# Design review: a nanobody against bacterial holo-[acyl-carrier-protein] synthase

Target, holo-[acyl-carrier-protein] synthase: MIRGMGIDIIEVKRIRKIMEDYGDRFLKRILTENEINYCMKFSKPELHLAGRFAAKEAYSKAIGTGVGKSYSWKDIEILNNEKGKPYIVHIKESEYSVFKFEVSISHTEEYACAAVSCEETA

Starting nanobody, numbered sequentially along the chain: EVQLVESGGGLVQPGGSLTLSCAASGFTIAIYTMAWYRQAPGKKRELVAGISFLGSTNYMDSVKGRFTISRDNAKNSVYLQMNSLRAEDTAVYYCAASAEGIGVFDYWGQGTLVTVSS

The two are predicted to dock like this:
């Protein structure tokens, strides 16, 4: 049973601007080392970085943090399997670790978007 | 010295509107998630709205469609536009800032009172 869904869309230029203004310390606050290393392999890493942030925002919406729940950006990481499909890993145990999550990420030159679903494992 | 200072609270009739402002000093909000919380007498403090440093917003269900959070990084300020106000919106409203996520906030304002009554 679907417990929640989240979607987010981000302008890539905003990521580019923040990277210009705040550099690596911004990235390290939001993303894990694994996520940064993966994104930096691409010729336009800002597209993939934007996708990761959109996914973390979509996750936040899917779990419904507006009801007194909390979520730190590095509580999860978004990895890719050998087929390139993104998936969510919980870095530390939480009340959300028992749910099944699916994530999808897409981008253009100008925008990145992500969708996350949260399901009960019954 | 880090400060968040709320303003714009007051007395308003049901159905009315208010705009709350939160001015930050001692840090730049540009890389922070900003949020508005509220606390009515005898109740737990609750998240009303949040806005990430990239502009993504989140709202509690009871305020969706009535409240709008926005940020102006050039003015180092965040706003809450409150429309179609109801008696249950009466509370002290707090501005908060987080570097690390949602729901875990490093800095808090002193609060501004909003009273919705006839």
């Amino acid at each position: 049973m679907i417990r929640g869904m989240g979607i987010d869309i981000i302008e890539v230029k905003r990521i580019r601007k923040i990277m210009e203004d705040y550099g690596d310390r911004f990235l390290k606050r939001i993303l894990t080392e694994n996520e940064i290393n993966y994104c930096m392999k691409f010729s336009k890493p800002e597209l993939h970085l934007a996708g990761r942030f959109a996914a973390k925002e979509a996750y936040s919406k899917a779990i419904g943090t507006g009801v007194g729940k909390s979520y730190s950006w590095k509580d999860i990481e978004i990895l890719n399997n050998e087929k390139g499909k993104p998936y969510i890993v919980h870095i530390k145990e939480s009340e959300y670790s028992v749910f099944k999550f699916e994530v999808s990420i897409s981008h253009t030159e100008e925008y990145a978007c992500a969708a996350v679903s949260c399901e009960e494992t019954a | 010295e880090v400060q968040l200072v709320e303003s714009g609270g007051g007395l308003v009739q049901p159905g009315g509107s208010l705009t709350l402002s939160c001015a930050a000093s001692g840090f730049t909000i540009a890389i922070y998630t900003m949020a508005w919380y509220r606390q009515a007498p005898g109740k737990k403090r609750e998240l009303v709205a949040g806005i990430s440093f990239l502009g993504s917003t989140n709202y509690m269900d009871s305020v969706k469609g009535r409240f709008t959070i926005s940020r102006d990084n050039a003015k180092n300020s965040v706003y809450l536009q409150m429309n179609s106000l109801r008696a249950e919106d009466t509370a002290v409203y707090y501005c908060a800032a987080s570097a690390e996520g949602i729901g875990v906030f490093d800095y808090w304002g002193q609060g501004t009172l909003v009273t919705v009554s006839s």

All structures and effects on binding were inferred from computational predictions, not measured.

## 1. A99L

Following A99L, the binder was predicted to bind about as tightly as the starting design, which remained the parent sequence. In CDR3, A99 had rested against target R29 and made a backbone hydrogen bond to it. Leucine kept the packing without the bond, and binder I31 lost its own contacts with R29. The larger side chain brought no apparent net benefit.

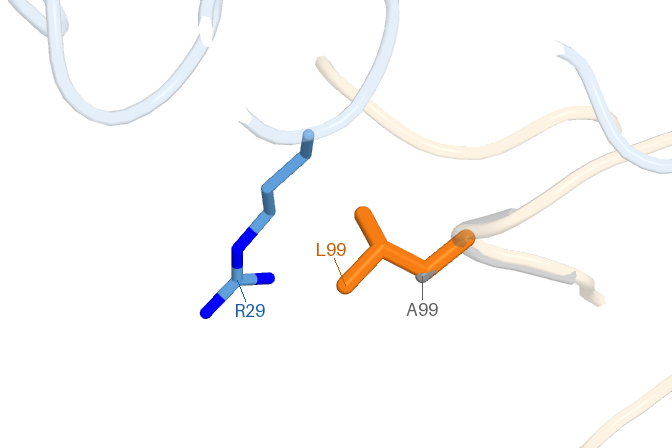
A99L beside target R29, with the old side chain in gray, the new one in orange and the target in blue. Dashes in these pictures mark polar contacts in a single prediction; a bond that most other predictions lack is treated as absent in the text.

## 2. I31Y/I102Q

With I31Y/I102Q, binding was expected to fall far below that of the parent sequence. I31 in CDR1 had lain against target Y22 and R29, while I102 in CDR3 had touched target W73 and paired its backbone with Y71. The mutant could not be placed reliably on the target, so neither the added bulk at 31 nor the polarity at 102 could be singled out.

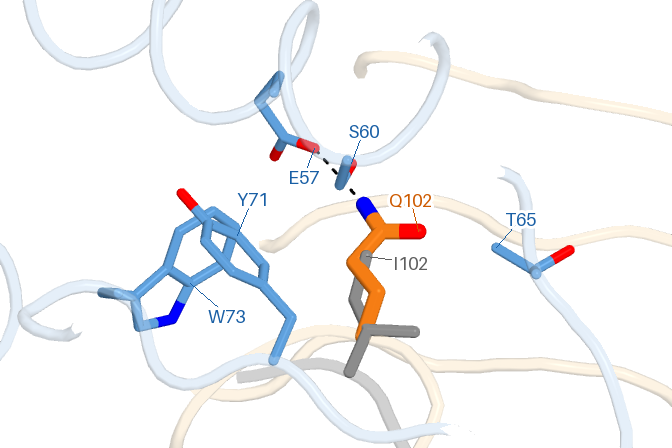
I102Q with target E57, S60, T65, Y71 and W73.

## 3. G103S

In the model, G103S made the binder less sticky toward the target, and the edit was dropped. This CDR3 glycine had only grazed target K69 and S70. Serine grazed S70 alone, and binder framework residue L47 lost its packing against target G66. The loop may have needed the backbone freedom of glycine, although the contacts did not establish this.

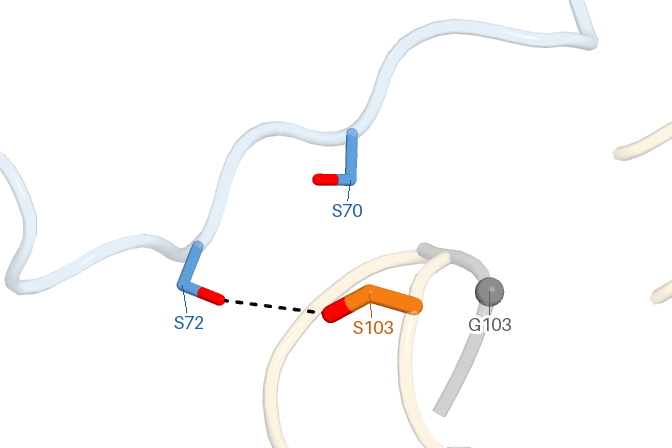
G103S near target S70 and S72, with the old binder laid onto the new pose.

## 4. F53P/I102W

F53P/I102W was a probable improvement in predicted binding and became the parent sequence. In CDR2, binder F53 had packed against target I18, F26 and I30, whereas proline sat against F26 and W73. In CDR3, tryptophan preserved the backbone pairing with target Y71, exchanged packing on W73 for T65, and hydrogen-bonded to E57. Its indole offers both a broad surface and a hydrogen-bond donor, which isoleucine lacks.

Elsewhere, binder L54 reached target F26 and binder G103 paired with the backbone of target Y71. Hydrogen bonds from binder S52 to target E57 and from binder S56 to target K61 were lost. The gain could not be assigned to either edit alone.

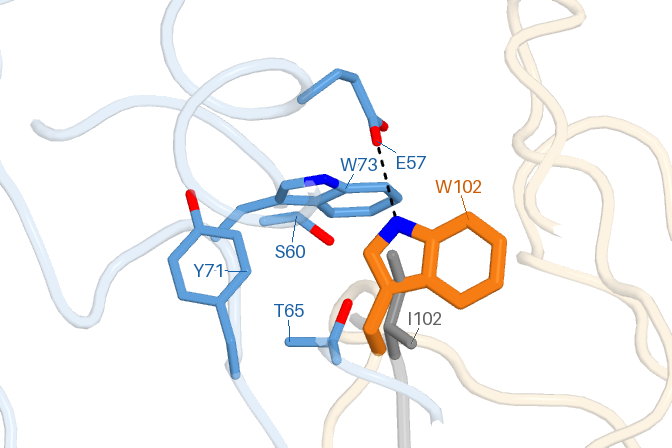
I102W among target E57, S60, T65, Y71 and W73.

## 5. L54A/N58S

With L54A/N58S present, the binder's hold was predicted to loosen. L54 in CDR2 had filled a largely hydrophobic pocket formed by target I10, R14, I15, I18, F26 and F53. Alanine retained only the I10 contact and a backbone hydrogen bond to R14. Binder position 58, also in CDR2, made little contact before or after, so the underfilled pocket was the likelier cause.

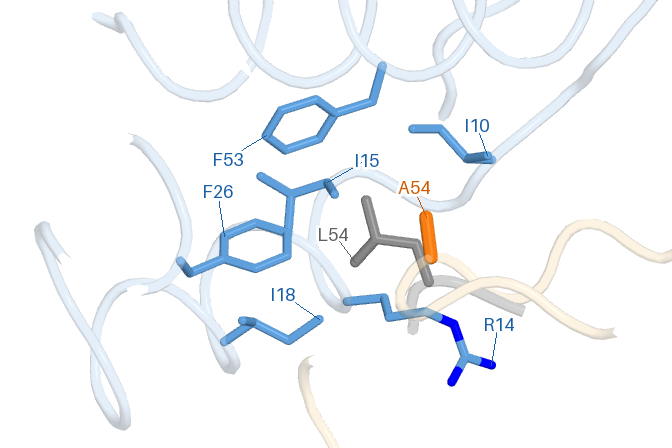
L54A with target I10, R14, I15, I18, F26 and F53.

## 6. P53R/E100V

Introduced into the parent sequence, P53R/E100V was a large setback for predicted binding. Binder P53 had sat against target F26 and W73, and E100 in CDR3 had hydrogen-bonded to target S72 and the backbone of W73. No dependable binding mode emerged for the mutant. A long, charged arginine plausibly suited the aromatic site poorly, but removing the glutamate could also have mattered.

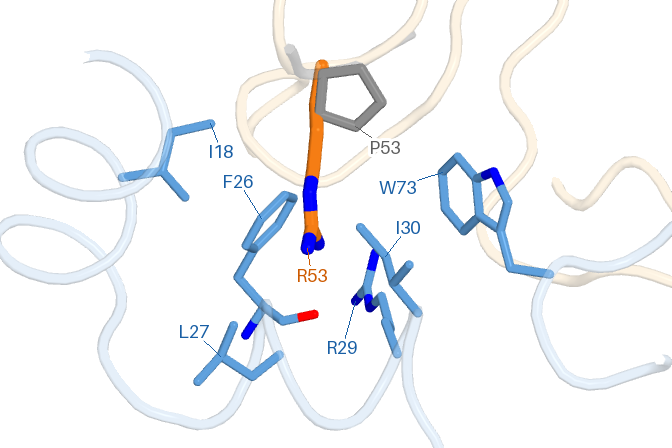
P53R laid onto the earlier design's pose, near target I18, F26, R29, I30 and W73.

## 7. N58E/A99Q

After N58E/A99Q, the binder was predicted to bind about as tightly as the parent sequence, which was retained. Where binder N58 had only brushed the surface, glutamate hydrogen-bonded to target S60 and packed against K61. Binder Q99 lay on target R29 as alanine had, and binder S52 regained its bond to target E57. The added polar contacts may only have repaid the cost of shedding water.

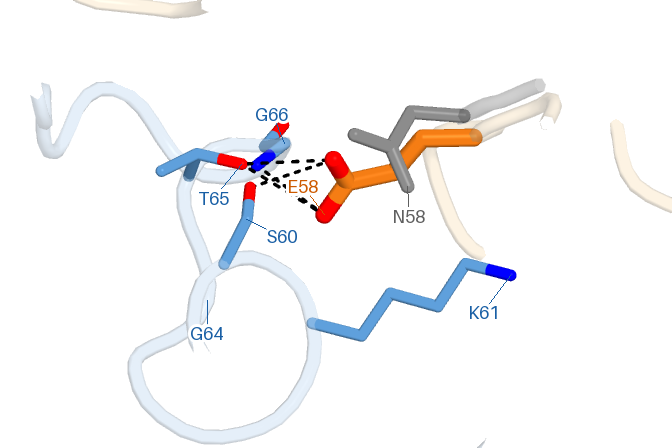
N58E beside target S60, K61, G64, T65 and G66.

## 8. I31Q/G101M

For the I31Q/G101M mutant, binding was expected to decrease. Binder Q31 kept the contacts with target Y22 and F26 and the backbone bond to R29, but no longer packed against R29. In CDR3, G101 had scarcely touched the target, while methionine reached target K56, E57, S60, Y71 and W73 and paired its backbone with Y71.

However, the binder's neighbouring E100, W102 and G103 lost hydrogen bonds to target W73, E57 and Y71, respectively. A side chain at 101 may have displaced the loop, though I31Q could have shared the blame.

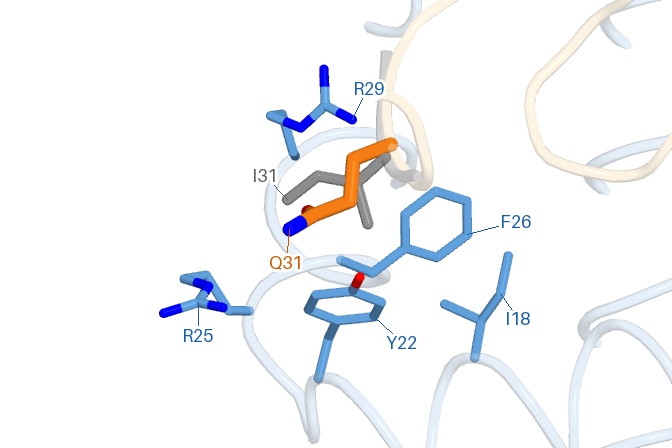
I31Q with target I18, Y22, R25, F26 and R29.

## 9. P53V/G101Y

As modelled, P53V/G101Y left the binder far less sticky. Binder V53 kept the contact with target F26 but lost W73. Tyrosine at 101 hydrogen-bonded to target E57 and packed against S60, Y71 and W73, yet the same CDR3 hydrogen bonds disappeared as in mutant 8. That repetition suggested that bulk at 101 disturbed the loop, although neither mutant isolated the position.

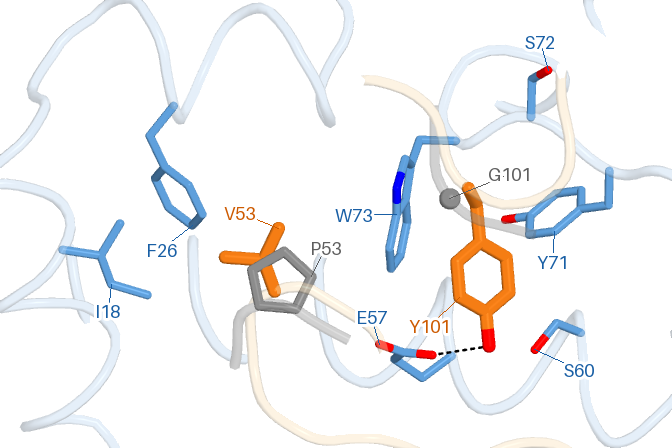
P53V/G101Y with target F26, E57, S60, Y71 and W73.

## 10. N58E

N58E alone was a probable wash for predicted binding and was not carried forward. Glutamate replaced the glancing contacts of asparagine with hydrogen bonds to target S60 and T65 and packing against K61. As in mutant 7, a better-connected residue at this polar patch did not make a better design.

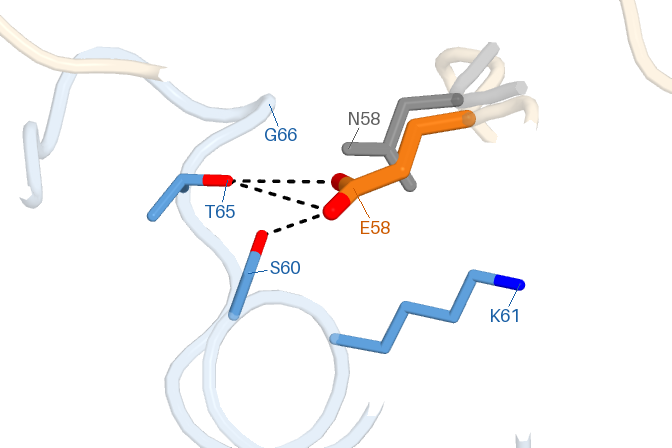
N58E near target S60, K61, T65 and G66.

## 11. L54Y/G101Y

With L54Y/G101Y in place, the binder's modelled hold loosened sharply. The mutant had no reliable pose from which to read new contacts. Tyrosine may have been too large for the target pocket that binder L54 had filled, and G101Y had already appeared in an unfavorable mutant. Either edit, or both, could have been responsible.

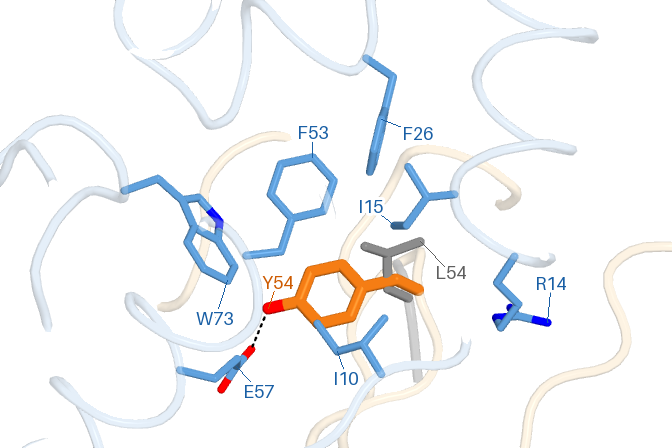
L54Y among target I10, R14, I15, F26, F53, E57 and W73.

## 12. I31M

Introduced on its own, I31M improved predicted binding and was carried into the parent sequence. Like isoleucine, methionine packed against target Y22, F26 and R29 and made a backbone hydrogen bond to R29. The unchanged partners did not explain the gain. A flexible, unbranched hydrophobic side chain may simply have fitted this helical surface better.

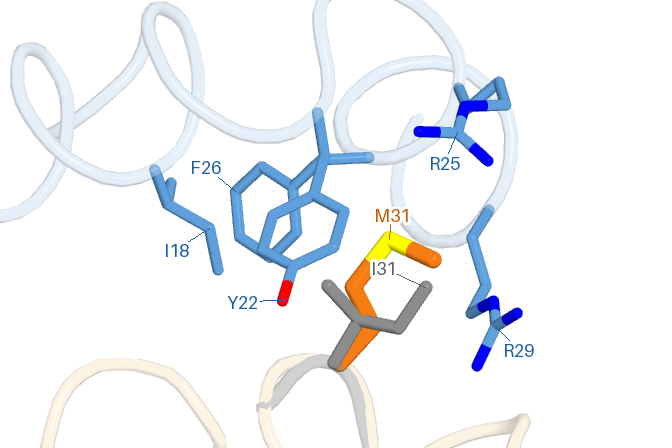
I31M against target I18, Y22, R25, F26 and R29.

## 13. L54D/N58T

Following L54D/N58T, the binder was predicted to bind far less tightly, and its position on the target became uncertain. Binder N58 had only skimmed target T65, whereas L54 had been surrounded by mostly nonpolar side chains. Burying a short, charged aspartate in that pocket would be costly, making L54D the more plausible cause.

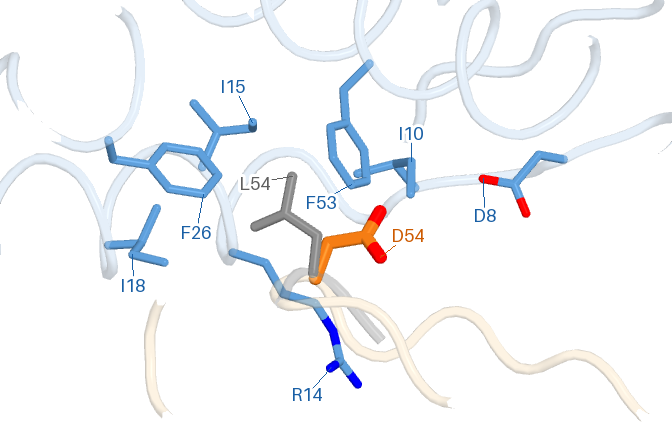
L54D laid onto the earlier design's pose, with target D8, I10, R14, I15, I18, F26 and F53.

## 14. M31I/L54N

Once M31I/L54N was made, binding was expected to drop steeply. Isoleucine at 31 kept the same target partners but undid the favorable edit of mutant 12. Asparagine at 54 packed only against target I10, with a backbone bond to R14, and binder P53 lost target W73. Contacts gained elsewhere, including binder T28 on target Y22, did not compensate. The size of the decline suggested that losing leucine added to the cost of the reversion.

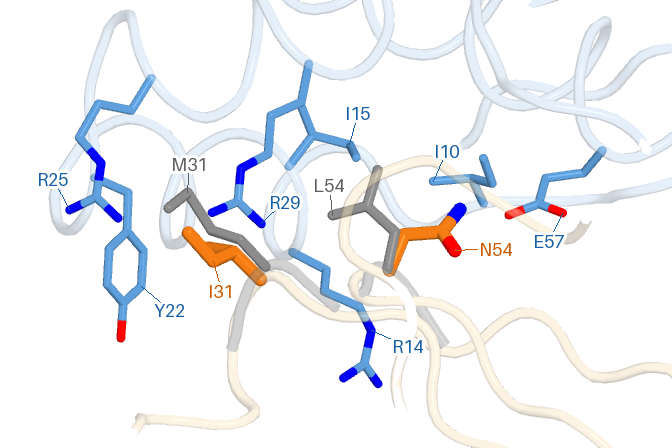
M31I/L54N with target I10, R14, I15, Y22, R25 and R29.

## 15. T33L/N58Q

In the prediction, T33L/N58Q made the binder stickier, and this mutant became the parent sequence. In CDR1, leucine turned a marginal contact with target W73 into packing, and neighbouring binder Y32 settled against target R29. Glutamine at 58 hydrogen-bonded to target S60 and T65 and lay against K61.

Glutamate had made those same contacts without benefit in mutant 10, which hinted that L33 mattered. However, neutral glutamine could be easier to bury than glutamate, and neither edit was tested alone.

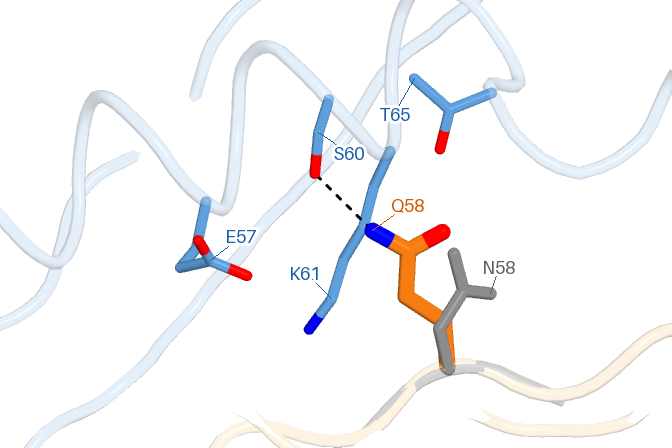
N58Q beside target E57, S60, K61 and T65.

## 16. Y32E/W102H

Y32E/W102H was a probable impairment of predicted binding, and a large one. Binder Y32 had packed against target R29, while W102 had touched target S60, T65 and Y71 and hydrogen-bonded to E57. The mutant gave no trustworthy pose. Both edits reduced aromatic surface, a possible reason for the loss, but their effects could not be separated.

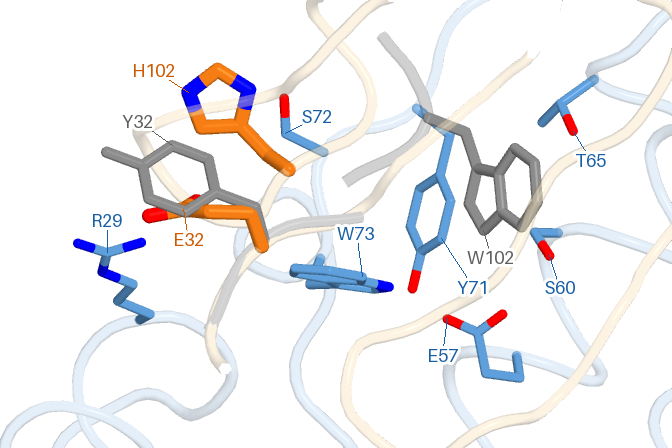
Y32E/W102H laid onto the earlier design's pose, with target R29, E57, S60, T65 and Y71.

## 17. P53W

With P53W present, the binder's hold was computed to loosen greatly. Tryptophan exchanged proline's contacts with target F26 and W73 for I18, F26 and I30, the partners of the original phenylalanine. Binder L54 lost target F26, and binder W102 lost its packing against target Y71. The large ring may have shifted its neighbours, or CDR2 may have depended on the rigidity of proline.

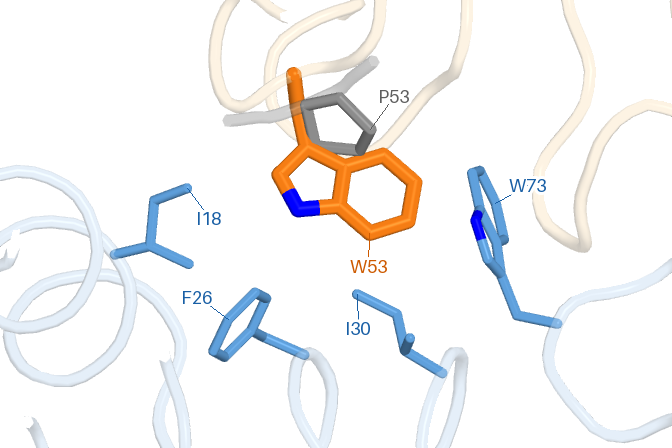
P53W with target I18, F26, I30 and W73.

## 18. S56R/G103Q

Introduced together, S56R/G103Q amounted to a major setback for predicted binding. In CDR2, arginine gave up serine's hydrogen bond to target D8 for a salt bridge with E57 and a bond to S60, but brought its positive charge close to K61. Binder Q103 touched target S70 and bonded to S72 while losing glycine's backbone pairing with Y71. Binder Q58 and A99 also lost packing. Charge repulsion and a disturbed CDR3 backbone were both plausible causes.

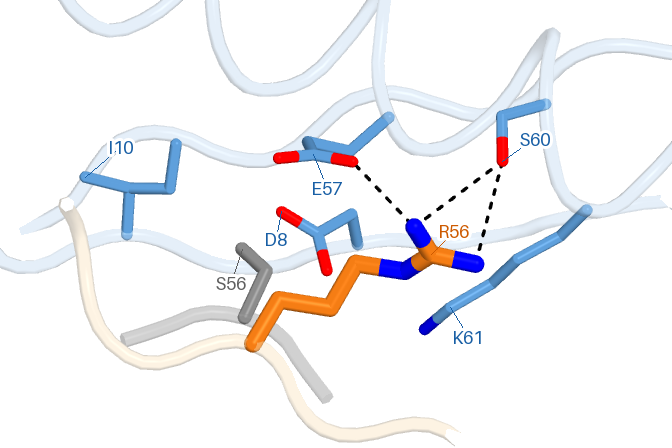
S56R among target D8, I10, E57, S60 and K61.

## What this target wants from a binder

The best design was mutant 15, which carried I31M/T33L/F53P/N58Q/I102W. It was predicted to bind far better than the starting nanobody, with a confidently modelled interface.

Final sequence: EVQLVESGGGLVQPGGSLTLSCAASGFTIAMYLMAWYRQAPGKKRELVAGISPLGSTQYMDSVKGRFTISRDNAKNSVYLQMNSLRAEDTAVYYCAASAEGWGVFDYWGQGTLVTVSS

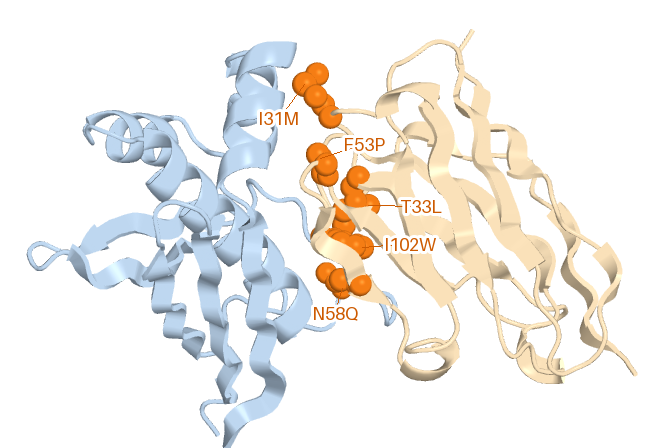
The final complex, with the target in pale blue, the binder in pale orange and side chains that differ from the start as orange spheres.

The predictions favored hydrophobic side chains of moderate size in CDR1 and CDR2. Methionine at 31 covered the target surface around Y22, F26 and R29, with tyrosine at 32 also against R29. Leucine at 33 and proline at 53 met target W73. Leucine at 54 filled the pocket around target I10, I15, F26 and F53, and every mutant that replaced it fared worse, though each carried a second edit.

In CDR3, they favored backbone pairing with target Y71 and W73, with tryptophan at 102 bonding to target E57 and glycines on either side at 101 and 103. Along the polar edge, the best design used serine at 56 to reach target D8 and glutamine at 58 to reach target S60 and T65. Binder positions 58 and 99 tolerated some variation.

The predictions argued directly against tryptophan at binder position 53. Paired edits also cautioned against other replacements of P53 or W102, small, polar or aromatic residues at 54, bulk at 101 and arginine at 56. Even serine was unfavorable at 103, and mutants that gained side-chain contacts while losing existing CDR3 backbone bonds were consistently predicted to bind less well.